# Fitting an antibody to a charged helical surface

How do you grip a surface where positive and negative charges lie side by side, with hydrophobic side chains between them? The target, an ANTAR domain-containing protein from Pseudonocardiaceae, poses this problem to an antibody Fv. Nothing here is measured experimentally: structures and binding effects are both computational predictions.

Target sequence: MTARTSTGRTMTTTEQSLRASVDYYKTLCDQLQHALDSRIVIEQAKGLLAERHHLDLDEAFHLLRSFCRANNLKLTETARAVVARQHVAGLSGERQPSAAVS

Starting Fv: VH: QVQLVQSGAEVKKPGASVKVSCKASGYLGPNSWIHWVRQAPGQGLEWMGWIQPHKGITNYAQKVQGRVTMTADTSTSTAYMDLRSLRSDDTAVYYCAREDLEHALDVWGQGTTVTVSS VL: DIVMTQTPLSLSVTPGQPASISCKSSQSVSALDRYEFLYWYLQKPGQPPQLLIYEASKRASGVPDRFSGSGSGTDFTLKISRVEAEDVGIYYCMQSFEEPFTFGQGTKVEIK

Predicted structure:
């Protein structure tokens, strides 16, 4: 076990253990941040679609998911396009009519 | 309220085809999907796929891929399921079911019995 | 494919007594830790399935409040607080989280 510091000296077992812990928590933080960013953009897209289509938030989520299913799209990627205010055919503010009066 | 009315029972020989219709009594909006689910005698429910009627987009279960074609005629609010190269294990009751934005399969047709006998 | 496993496969219940049905999925059917793509259906004898519970816990229109659903992720439960004669039939759970949509094996509920 011959790990070295930035000054070139051999690390102690305690320094190696601390470095491993730092690397572990850095990786965990990066993973958690990525997961949070994905959720945030989907929640933002929900809000925008709810407002644009006069839907509640659950309806807006189902619209987004249904659109992704029908077009074989990734949910996060489509949400990013919505949040960036890009034109997404079928989501860009032209709500199709609900089921007709039965 | 939407109601789904299916075509009548069919008796077929192995190797034949069957086409089952599913007529909606109300307007099928562009975010409505028609699913097909079958149930062999004494067995559970098996999903076969869906069609989105306005766009004609389909997705088929792998088990029936290559033997099934789902179509829709929006002018008559009717969906169709065509199953080819029938086998005895295709004997089942075939249901159509509607999915909208908020619910999964919330409205079901009465079922169509297809019997495949050698 | 997501496998849906129901237990028990059969119940014989004295009228007025409670019933409980478990449904377990082989992987999570939840999105955003909020949307449970888990549904309960009742198929009465000679009838098509009818929706009882959507999104794990929400009763469909016209469904009596003696039916309740709970659970999240992979473990779900349907409870009937007081079984009545009209509740006889086969109960199925279904997931719509991913295609193919899959059903549990069914739980037959009978009156003793």
């Amino acid at each position: 076990m011959t790990a070295r510091t930035s000054t070139g000296r051999t690390m102690t077992t305690t320094e190696q253990s601390l470095r491993a812990s730092v690397d572990y928590y850095k990786t965990l933080c990066d993973q958690l941040q990525h997961a949070l960013d994905s959720r945030i953009v989907i929640e933002q897209a929900k809000g925008l679609l709810a407002e644009r289509h006069h839907l509640d938030l659950d309806e807006a989520f189902h619209l987004l998911r249904s659109f992704c299913r029908a077009n074989n799209l990734k949910l996060t990627e489509t949400a990013r396009a919505v949040v960036a205010r890009q034109h997404v055919a079928g989501l860009s503010g032209e709500r199709q009519p609900s089921a007709a009066v039965s | 309220q939407v109601q789904l009315v299916q075509s009548g029972a069919e008796v077929k020989k192995p190797g034949a085809s069957v086409k089952v219709s599913c007529k909606a009594s109300g307007y099928l909006g562009p975010n409505s999907w028609i699913h097909w689910v079958r149930q062999a005698p004494g067995q559970g429910l098996e999903w076969m796929g869906w069609i989105q009627p306005h766009k004609g987009i389909t997705n088929y279960a792998q088990k029936v891929q290559g033997r099934v074609t789902m179509t829709a005629d929006t002018s008559t609010s009717t969906a169709y399921m065509d199953l080819r190269s029938l086998r005895s294990d295709d004997t089942a009751v075939y249901y159509c079911a509607r999915e909208d934005l908020e619910h999964a399969l919330d409205v079901w047709g009465q079922g169509t019995t297809v019997t495949v006998s050698s | 494919d997501i496998v849906m496993t129901q237990t028990p496969l059969s119940l014989s219940v004295t009228p007025g007594q409670p019933a409980s049905i478990s449904c377990k999925s082989s992987q999570s059917v939840s999105a955003l830790d909020r949307y449970e793509f888990l549904y309960w259906y009742l198929q009465k004898p000679g009838q098509p399935p009818q929706l009882l519970i959507y999104e794990a816990s929400k009763r469909a229109s016209g469904v009596p409040d003696r039916f309740s659903g709970s659970g999240s992720g992979t473990d779900f439960t349907l409870k009937i607080s007081r079984v009545e004669a009209e509740d006889v039939g086969i109960y199925y759970c279904m997931q719509s989280f991913e295609e193919p949509f899959t059903f549990g094996q069914g739980t037959k509920v009978e009156i003793k």

Numbering runs sequentially along each chain. Antibody residues carry VH or VL, and all others belong to the target. Each design is compared with the baseline, the best so far.

## 1. VH CDR1 and two VL loops

Imagine the starting Fv with VH Tyr27 to Phe, VH Gly29 to Glu, VL Arg34 to Tyr and VL Phe97 to Tyr. How would its affinity compare? Predicted affinity is lower.

No reliable pose emerges. In the baseline, VH Tyr27 rests against Ser98 and VL Arg34 forms a salt bridge with Asp58. Neutral tyrosine cannot keep that bridge, one possible cost among these replacements.

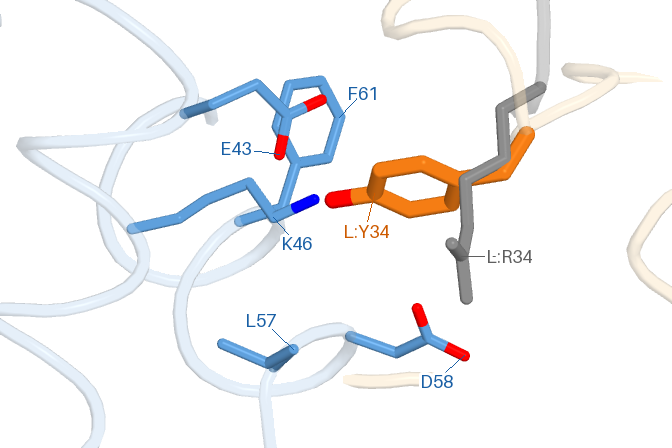
VL Arg34 to Tyr on the baseline pose near Lys46 and Asp58, with the old side chain gray, the new orange and target residues blue. These views use one predicted model apiece and draw its polar contacts as dashes; some don't hold up in repeat predictions, and the text doesn't count them.

## 2. Glutamates in VH CDR3

Does VH Glu99 to Tyr with VH Glu102 to Tyr lose or gain affinity? It is predicted to lose affinity.

VH Glu99 pairs with Arg69, whereas VH Glu102 only grazes Glu59 and His62. The new pose is uncertain, but removing a countercharge for Arg69 is a plausible cause.

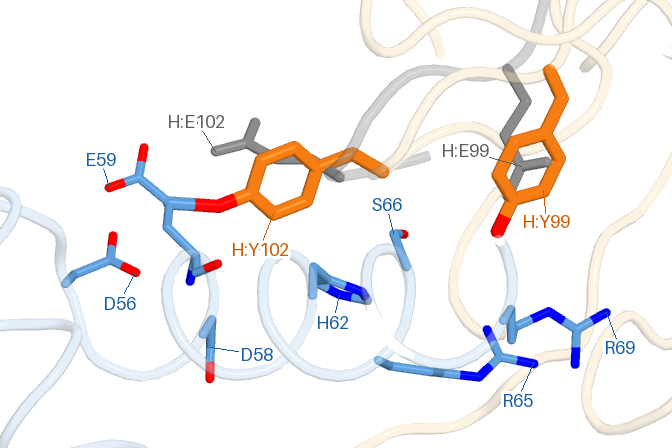
VH Glu99 to Tyr and VH Glu102 to Tyr, with Glu59, His62 and Arg69.

## 3. A shorter amide

What is the likely effect of VH Gln52 to Asn? A loss in binding is predicted.

This CDR2 glutamine only brushes Ala70, and asparagine offers the same amide with less reach. The design cannot be placed confidently, and so faint a contact does not explain the loss.

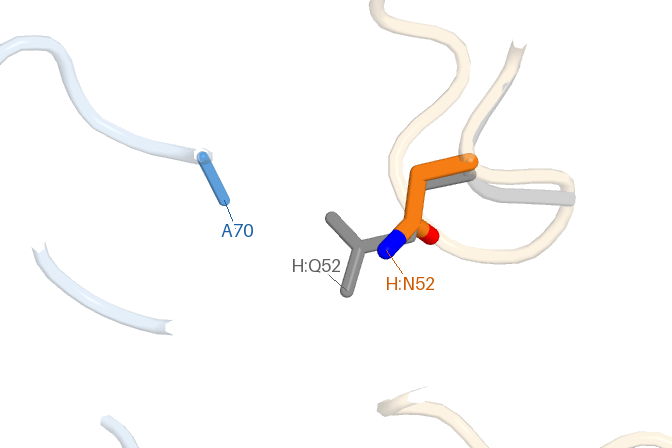
VH Gln52 to Asn beside Ala70.

## 4. Both CDR3 loops

Does VH Glu102 to Tyr with VL Ser96 to Asn make a better or a worse binder? A better one, by prediction, and both replacements enter the baseline.

VH Tyr102 lies against His62, putting a ring where an acid sat near Glu59. VL Asn96 keeps the backbone hydrogen bond to Arg65. Nearby, VH Leu101 now meets Glu59 and His62, and VH His103 meets Arg65. Closer loop packing probably helps, though neither replacement earns sole credit.

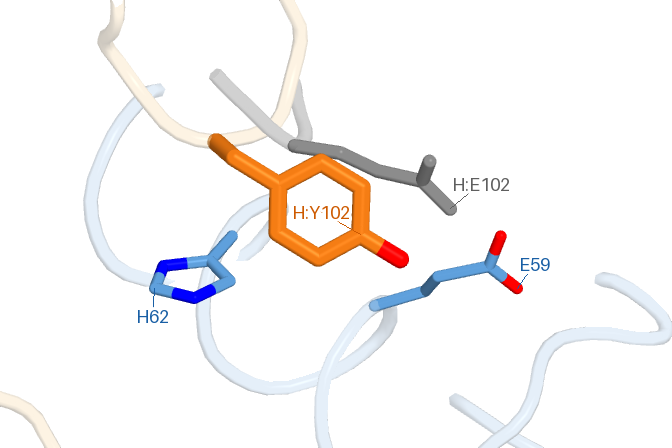
VH Glu102 to Tyr beside Glu59 and His62.

## 5. Changes of size and polarity

Suppose the baseline takes VH Lys55 to Gly, VH Leu101 to Asp, VL Leu32 to Phe and VL Phe37 to Tyr. Where would its affinity stand? Computed affinity is far lower.

Without a trustworthy pose, the old contacts are our clues. Aspartate at VH 101 could repel Glu59. VL Leu32 and VL Phe37 both fit against Phe61, where larger side chains might crowd.

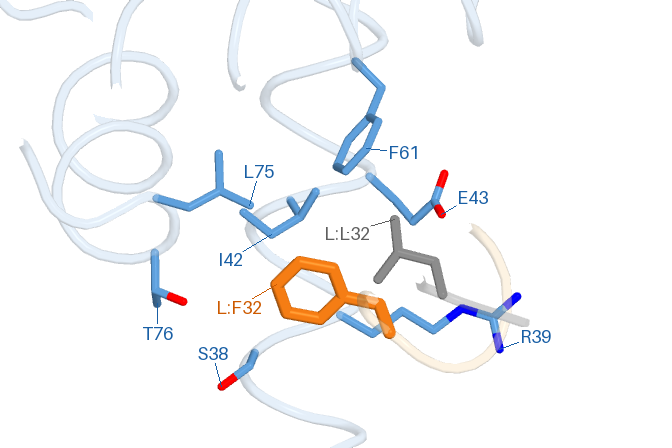
VL Leu32 to Phe among Arg39, Ile42 and Phe61.

## 6. One base for another

Is affinity gained or lost with VL Lys58 to Arg? Neither: predicted binding is about the same, and the baseline stays.

The CDR2 lysine hardly reaches Asp58 in this baseline, and arginine finds no steady partner, suggesting a peripheral position. Elsewhere, VH Ile57 gains contact with Ala70 while VH Trp33 leaves Ser66.

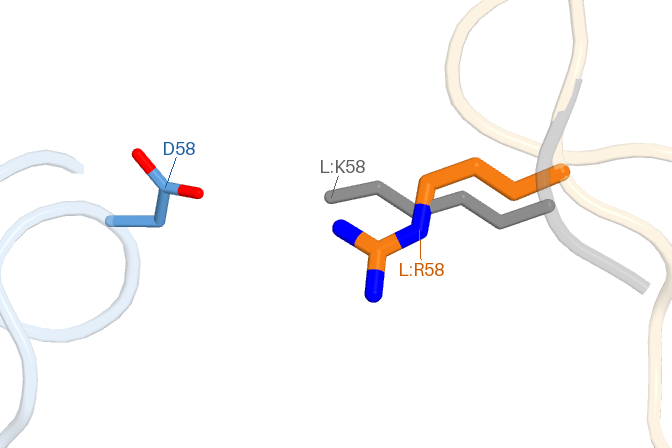
VL Lys58 to Arg near Asp58.

## 7. Redistributing charge

What would you expect from VH Lys55 to Ser, VL Leu32 to Glu, VL Tyr35 to Arg and VL Glu99 to Asp? The prediction is a large loss in binding.

VL Tyr35 hydrogen-bonds to Lys46 and Asp58 and, like VL Leu32, covers Phe61. Charges probably suit that hydrophobic patch poorly, and shortening VL Glu99 may strain its bridge to Arg69. No dependable pose is available to check this.

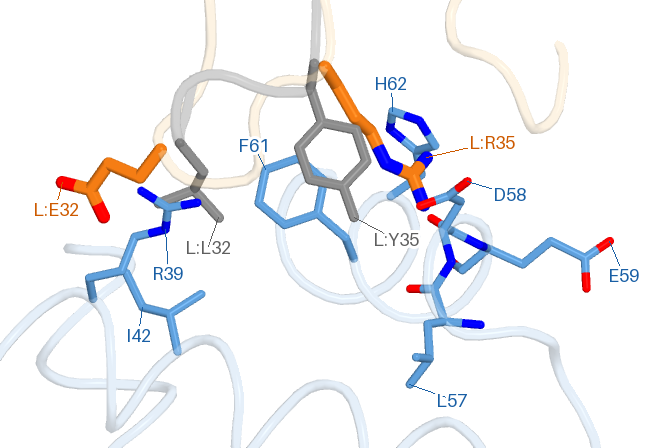
VL Tyr35 to Arg and VL Leu32 to Glu on the baseline pose, near Ile42, Asp58 and Phe61.

## 8. An acid in VL CDR3

Is the binder better or worse with VL Phe101 to Asp? It is modelled as better, and the replacement is carried forward.

Phenylalanine only skims Arg69, and aspartate makes no stable contact, so direct contacts leave the gain unexplained. Longer-range attraction to the arginine is one possibility.

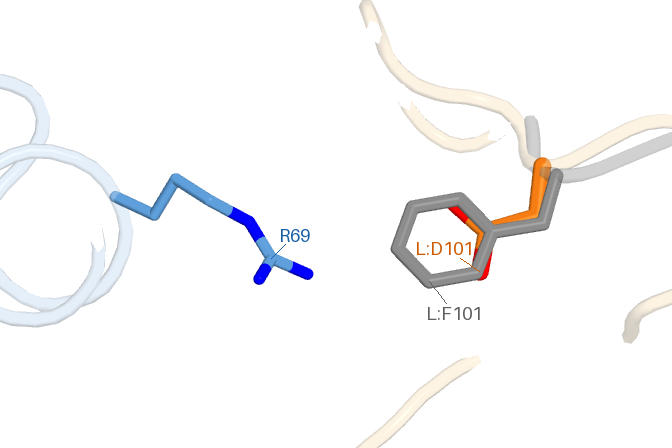
VL Phe101 to Asp near Arg69.

## 9. A charge reversal

Picture the baseline differing only by VL Glu55 to Arg. How would the two compare? This design has far lower predicted affinity.

The CDR2 glutamate hydrogen-bonds to His62. Arginine is longer, positive and unable to accept that bond, which may explain why no convincing pose appears.

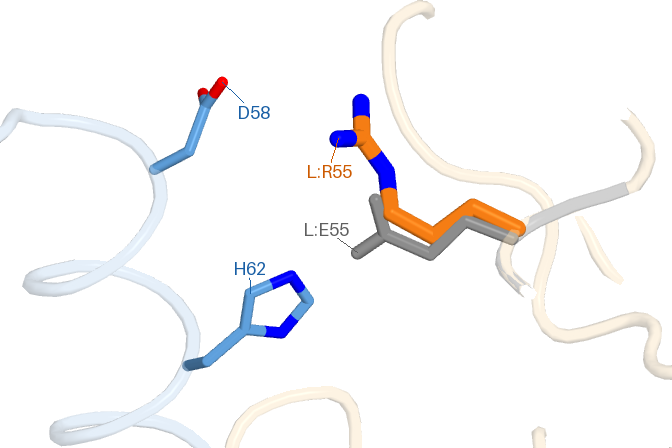
VL Glu55 to Arg on the baseline pose, near Asp58 and His62.

## 10. A smaller ring

Does VH Trp50 to Phe gain affinity or lose it? It loses affinity in the prediction.

The CDR2 tryptophan lightly touches Arg69 and Ala70, while phenylalanine grazes only Arg69. VH Trp33 also loses contact with Ser66, so the larger ring may help position its neighbors.

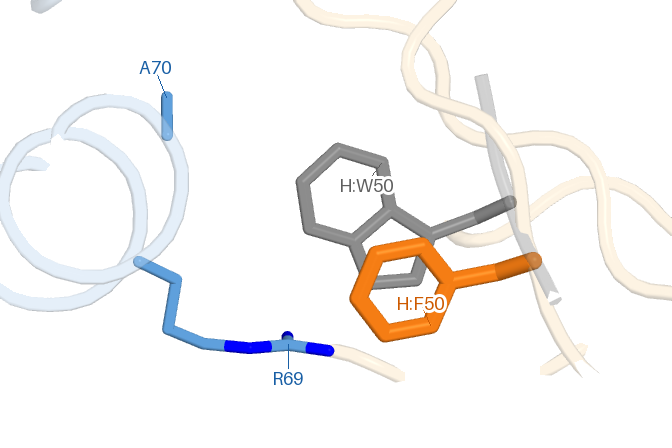
VH Trp50 to Phe beside Arg69 and Ala70.

## 11. VL CDR1 and two VH loops

What is likely to follow from VH Lys55 to Arg, VH His103 to Gly, VL Leu32 to Asp and VL Glu36 to Asn? Binding is expected to weaken.

VL Asp32 gives up Ile42 and Phe61 and sits near the like charge of Glu43. VH Gly103 lacks the histidine's hydrogen bonds to His62 and Arg69. The pose shifts, and VL Glu99 loses its bridge to Arg69. Any of these could contribute; the other two replaced positions make little or no contact.

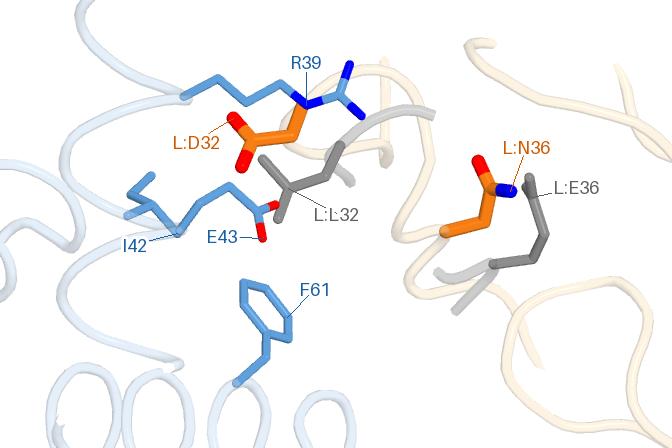
VL Leu32 to Asp and VL Glu36 to Asn, with Arg39, Ile42, Glu43 and Phe61.

## 12. Charges on both chains

Would VH Trp50 to Asp, VH His103 to Asp, VL Arg34 to Asn and VL Asn96 to Arg improve or worsen the binder? It is predicted to be far worse.

The pose is unresolved. Arginine at VL 96 would bring positive charge toward Arg65, while VL Asn34 forfeits the bridge to Asp58. Losing both VH rings may add to the cost.

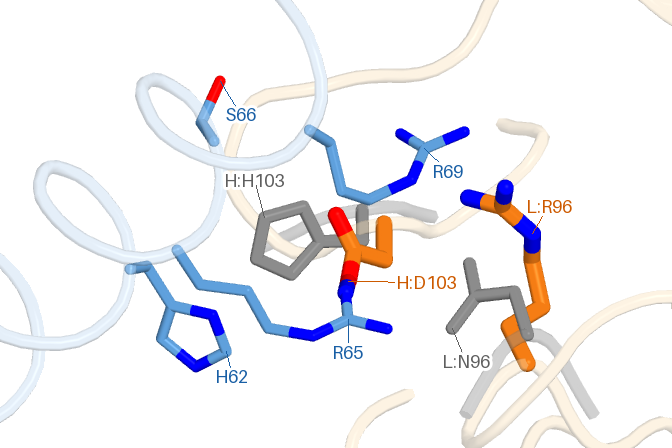
VH His103 to Asp and VL Asn96 to Arg, with His62, Arg65 and Arg69.

## 13. Rings, branches and a charge

Consider VH Leu101 to Tyr, VL Leu32 to Ile, VL Tyr35 to Val and VL Glu55 to Arg. How would affinity compare with the baseline? It is computed to be far lower.

This design has no clear pose and repeats a reversal that is costly alone. Valine also cannot reproduce the hydrogen bonds from VL Tyr35 to Lys46 and Asp58, though its share of the loss is unknown.

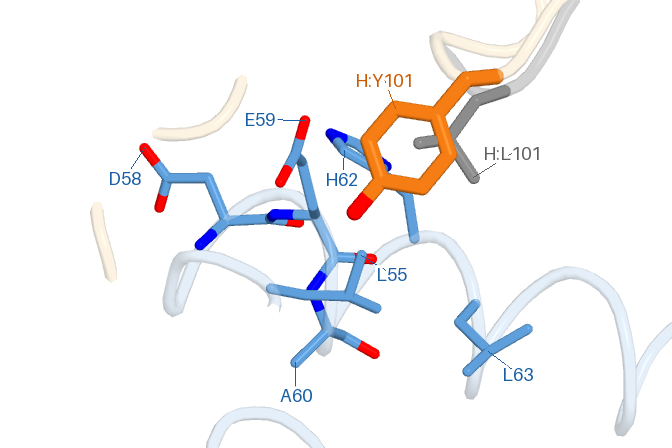
VH Leu101 to Tyr on the baseline pose, near Glu59 and His62.

## 14. A hydroxyl and a proline

Does affinity rise or fall with VL Phe37 to Tyr and VL Glu55 to Pro? Predicted affinity falls steeply.

VL Phe37 nestles among Phe61, His62 and Arg65, where a hydroxyl may not fit. Proline removes the glutamate's hydrogen bond to His62 and constrains the backbone. With no credible pose, both remain suspects.

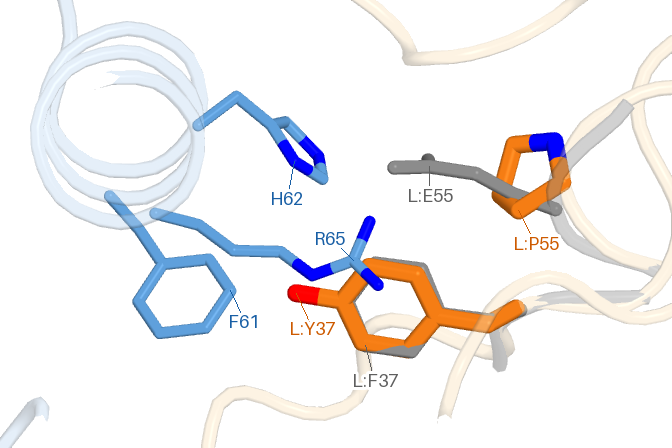
VL Phe37 to Tyr and VL Glu55 to Pro on the baseline pose, near Phe61, His62 and Arg65.

## 15. Smaller side chains

What is the likely effect of VH Trp33 to Leu, VH Gln52 to Asn, VH His103 to Gly and VL Arg34 to Lys? A gain in binding is predicted, and all four are kept.

The pose shifts. VH Leu33 retains Arg69 and Ala70, VH Asn52 hydrogen-bonds to the Ala70 backbone, and VH Trp50 settles against Arg69. VL Lys34 keeps the Asp58 bridge without the arginine's closeness to positive Lys46. VH Gly103 surrenders the histidine's hydrogen bonds, but VH Pro30 and VH Asn31 reach Glu94 and Phe67, respectively.

Recall that VH Asn52 fares worse alone, and VH Gly103 appears in design 11. Perhaps the smaller side chains together permit a different fit.

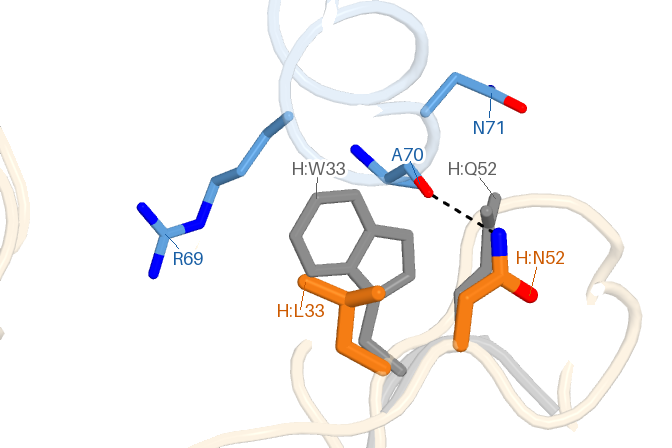
VH Trp33 to Leu and VH Gln52 to Asn near Arg69, Ala70 and Asn71, with the earlier binder laid onto this design's pose.

## What the target favors

Design 15, which inherits the replacements of designs 4 and 8, is best overall. Its predicted binding is far better than the start's, with moderate confidence in the modelled interface.

Its sequence: VH: QVQLVQSGAEVKKPGASVKVSCKASGYLGPNSLIHWVRQAPGQGLEWMGWINPHKGITNYAQKVQGRVTMTADTSTSTAYMDLRSLRSDDTAVYYCAREDLYGALDVWGQGTTVTVSS VL: DIVMTQTPLSLSVTPGQPASISCKSSQSVSALDKYEFLYWYLQKPGQPPQLLIYEASKRASGVPDRFSGSGSGTDFTLKISRVEAEDVGIYYCMQNFEEPDTFGQGTKVEIK

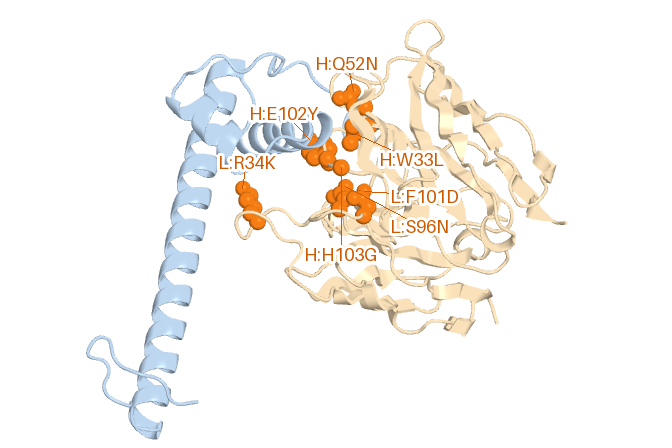
The whole complex, target pale blue and binder pale orange, with side chains that differ from the start as orange spheres.

The predictions favor hydrophobic cover for Phe61 from VL Leu32, VL Tyr35 and VL Phe37, with the tyrosine also bonding to Lys46 and Asp58, although these positions are only varied alongside others. His62 suits a hydrogen-bond acceptor at VL 55 and packing from VH Leu101 and VH Tyr102.

Around them, the favored design matches charges locally: VL Asp33 for Arg39, a base at VL 34 for Asp58, and acids at VH 99, VL 99 and VL 101 for Arg69. It keeps a large ring at VH 50 and takes the smaller residues at VH 33, 52 and 103 as a set with VL Lys34.

The predictions argue against charges over the Phe61 patch, arginine at VL 55, removing the acidic partners of Arg69, and shortening VH 52 on its own.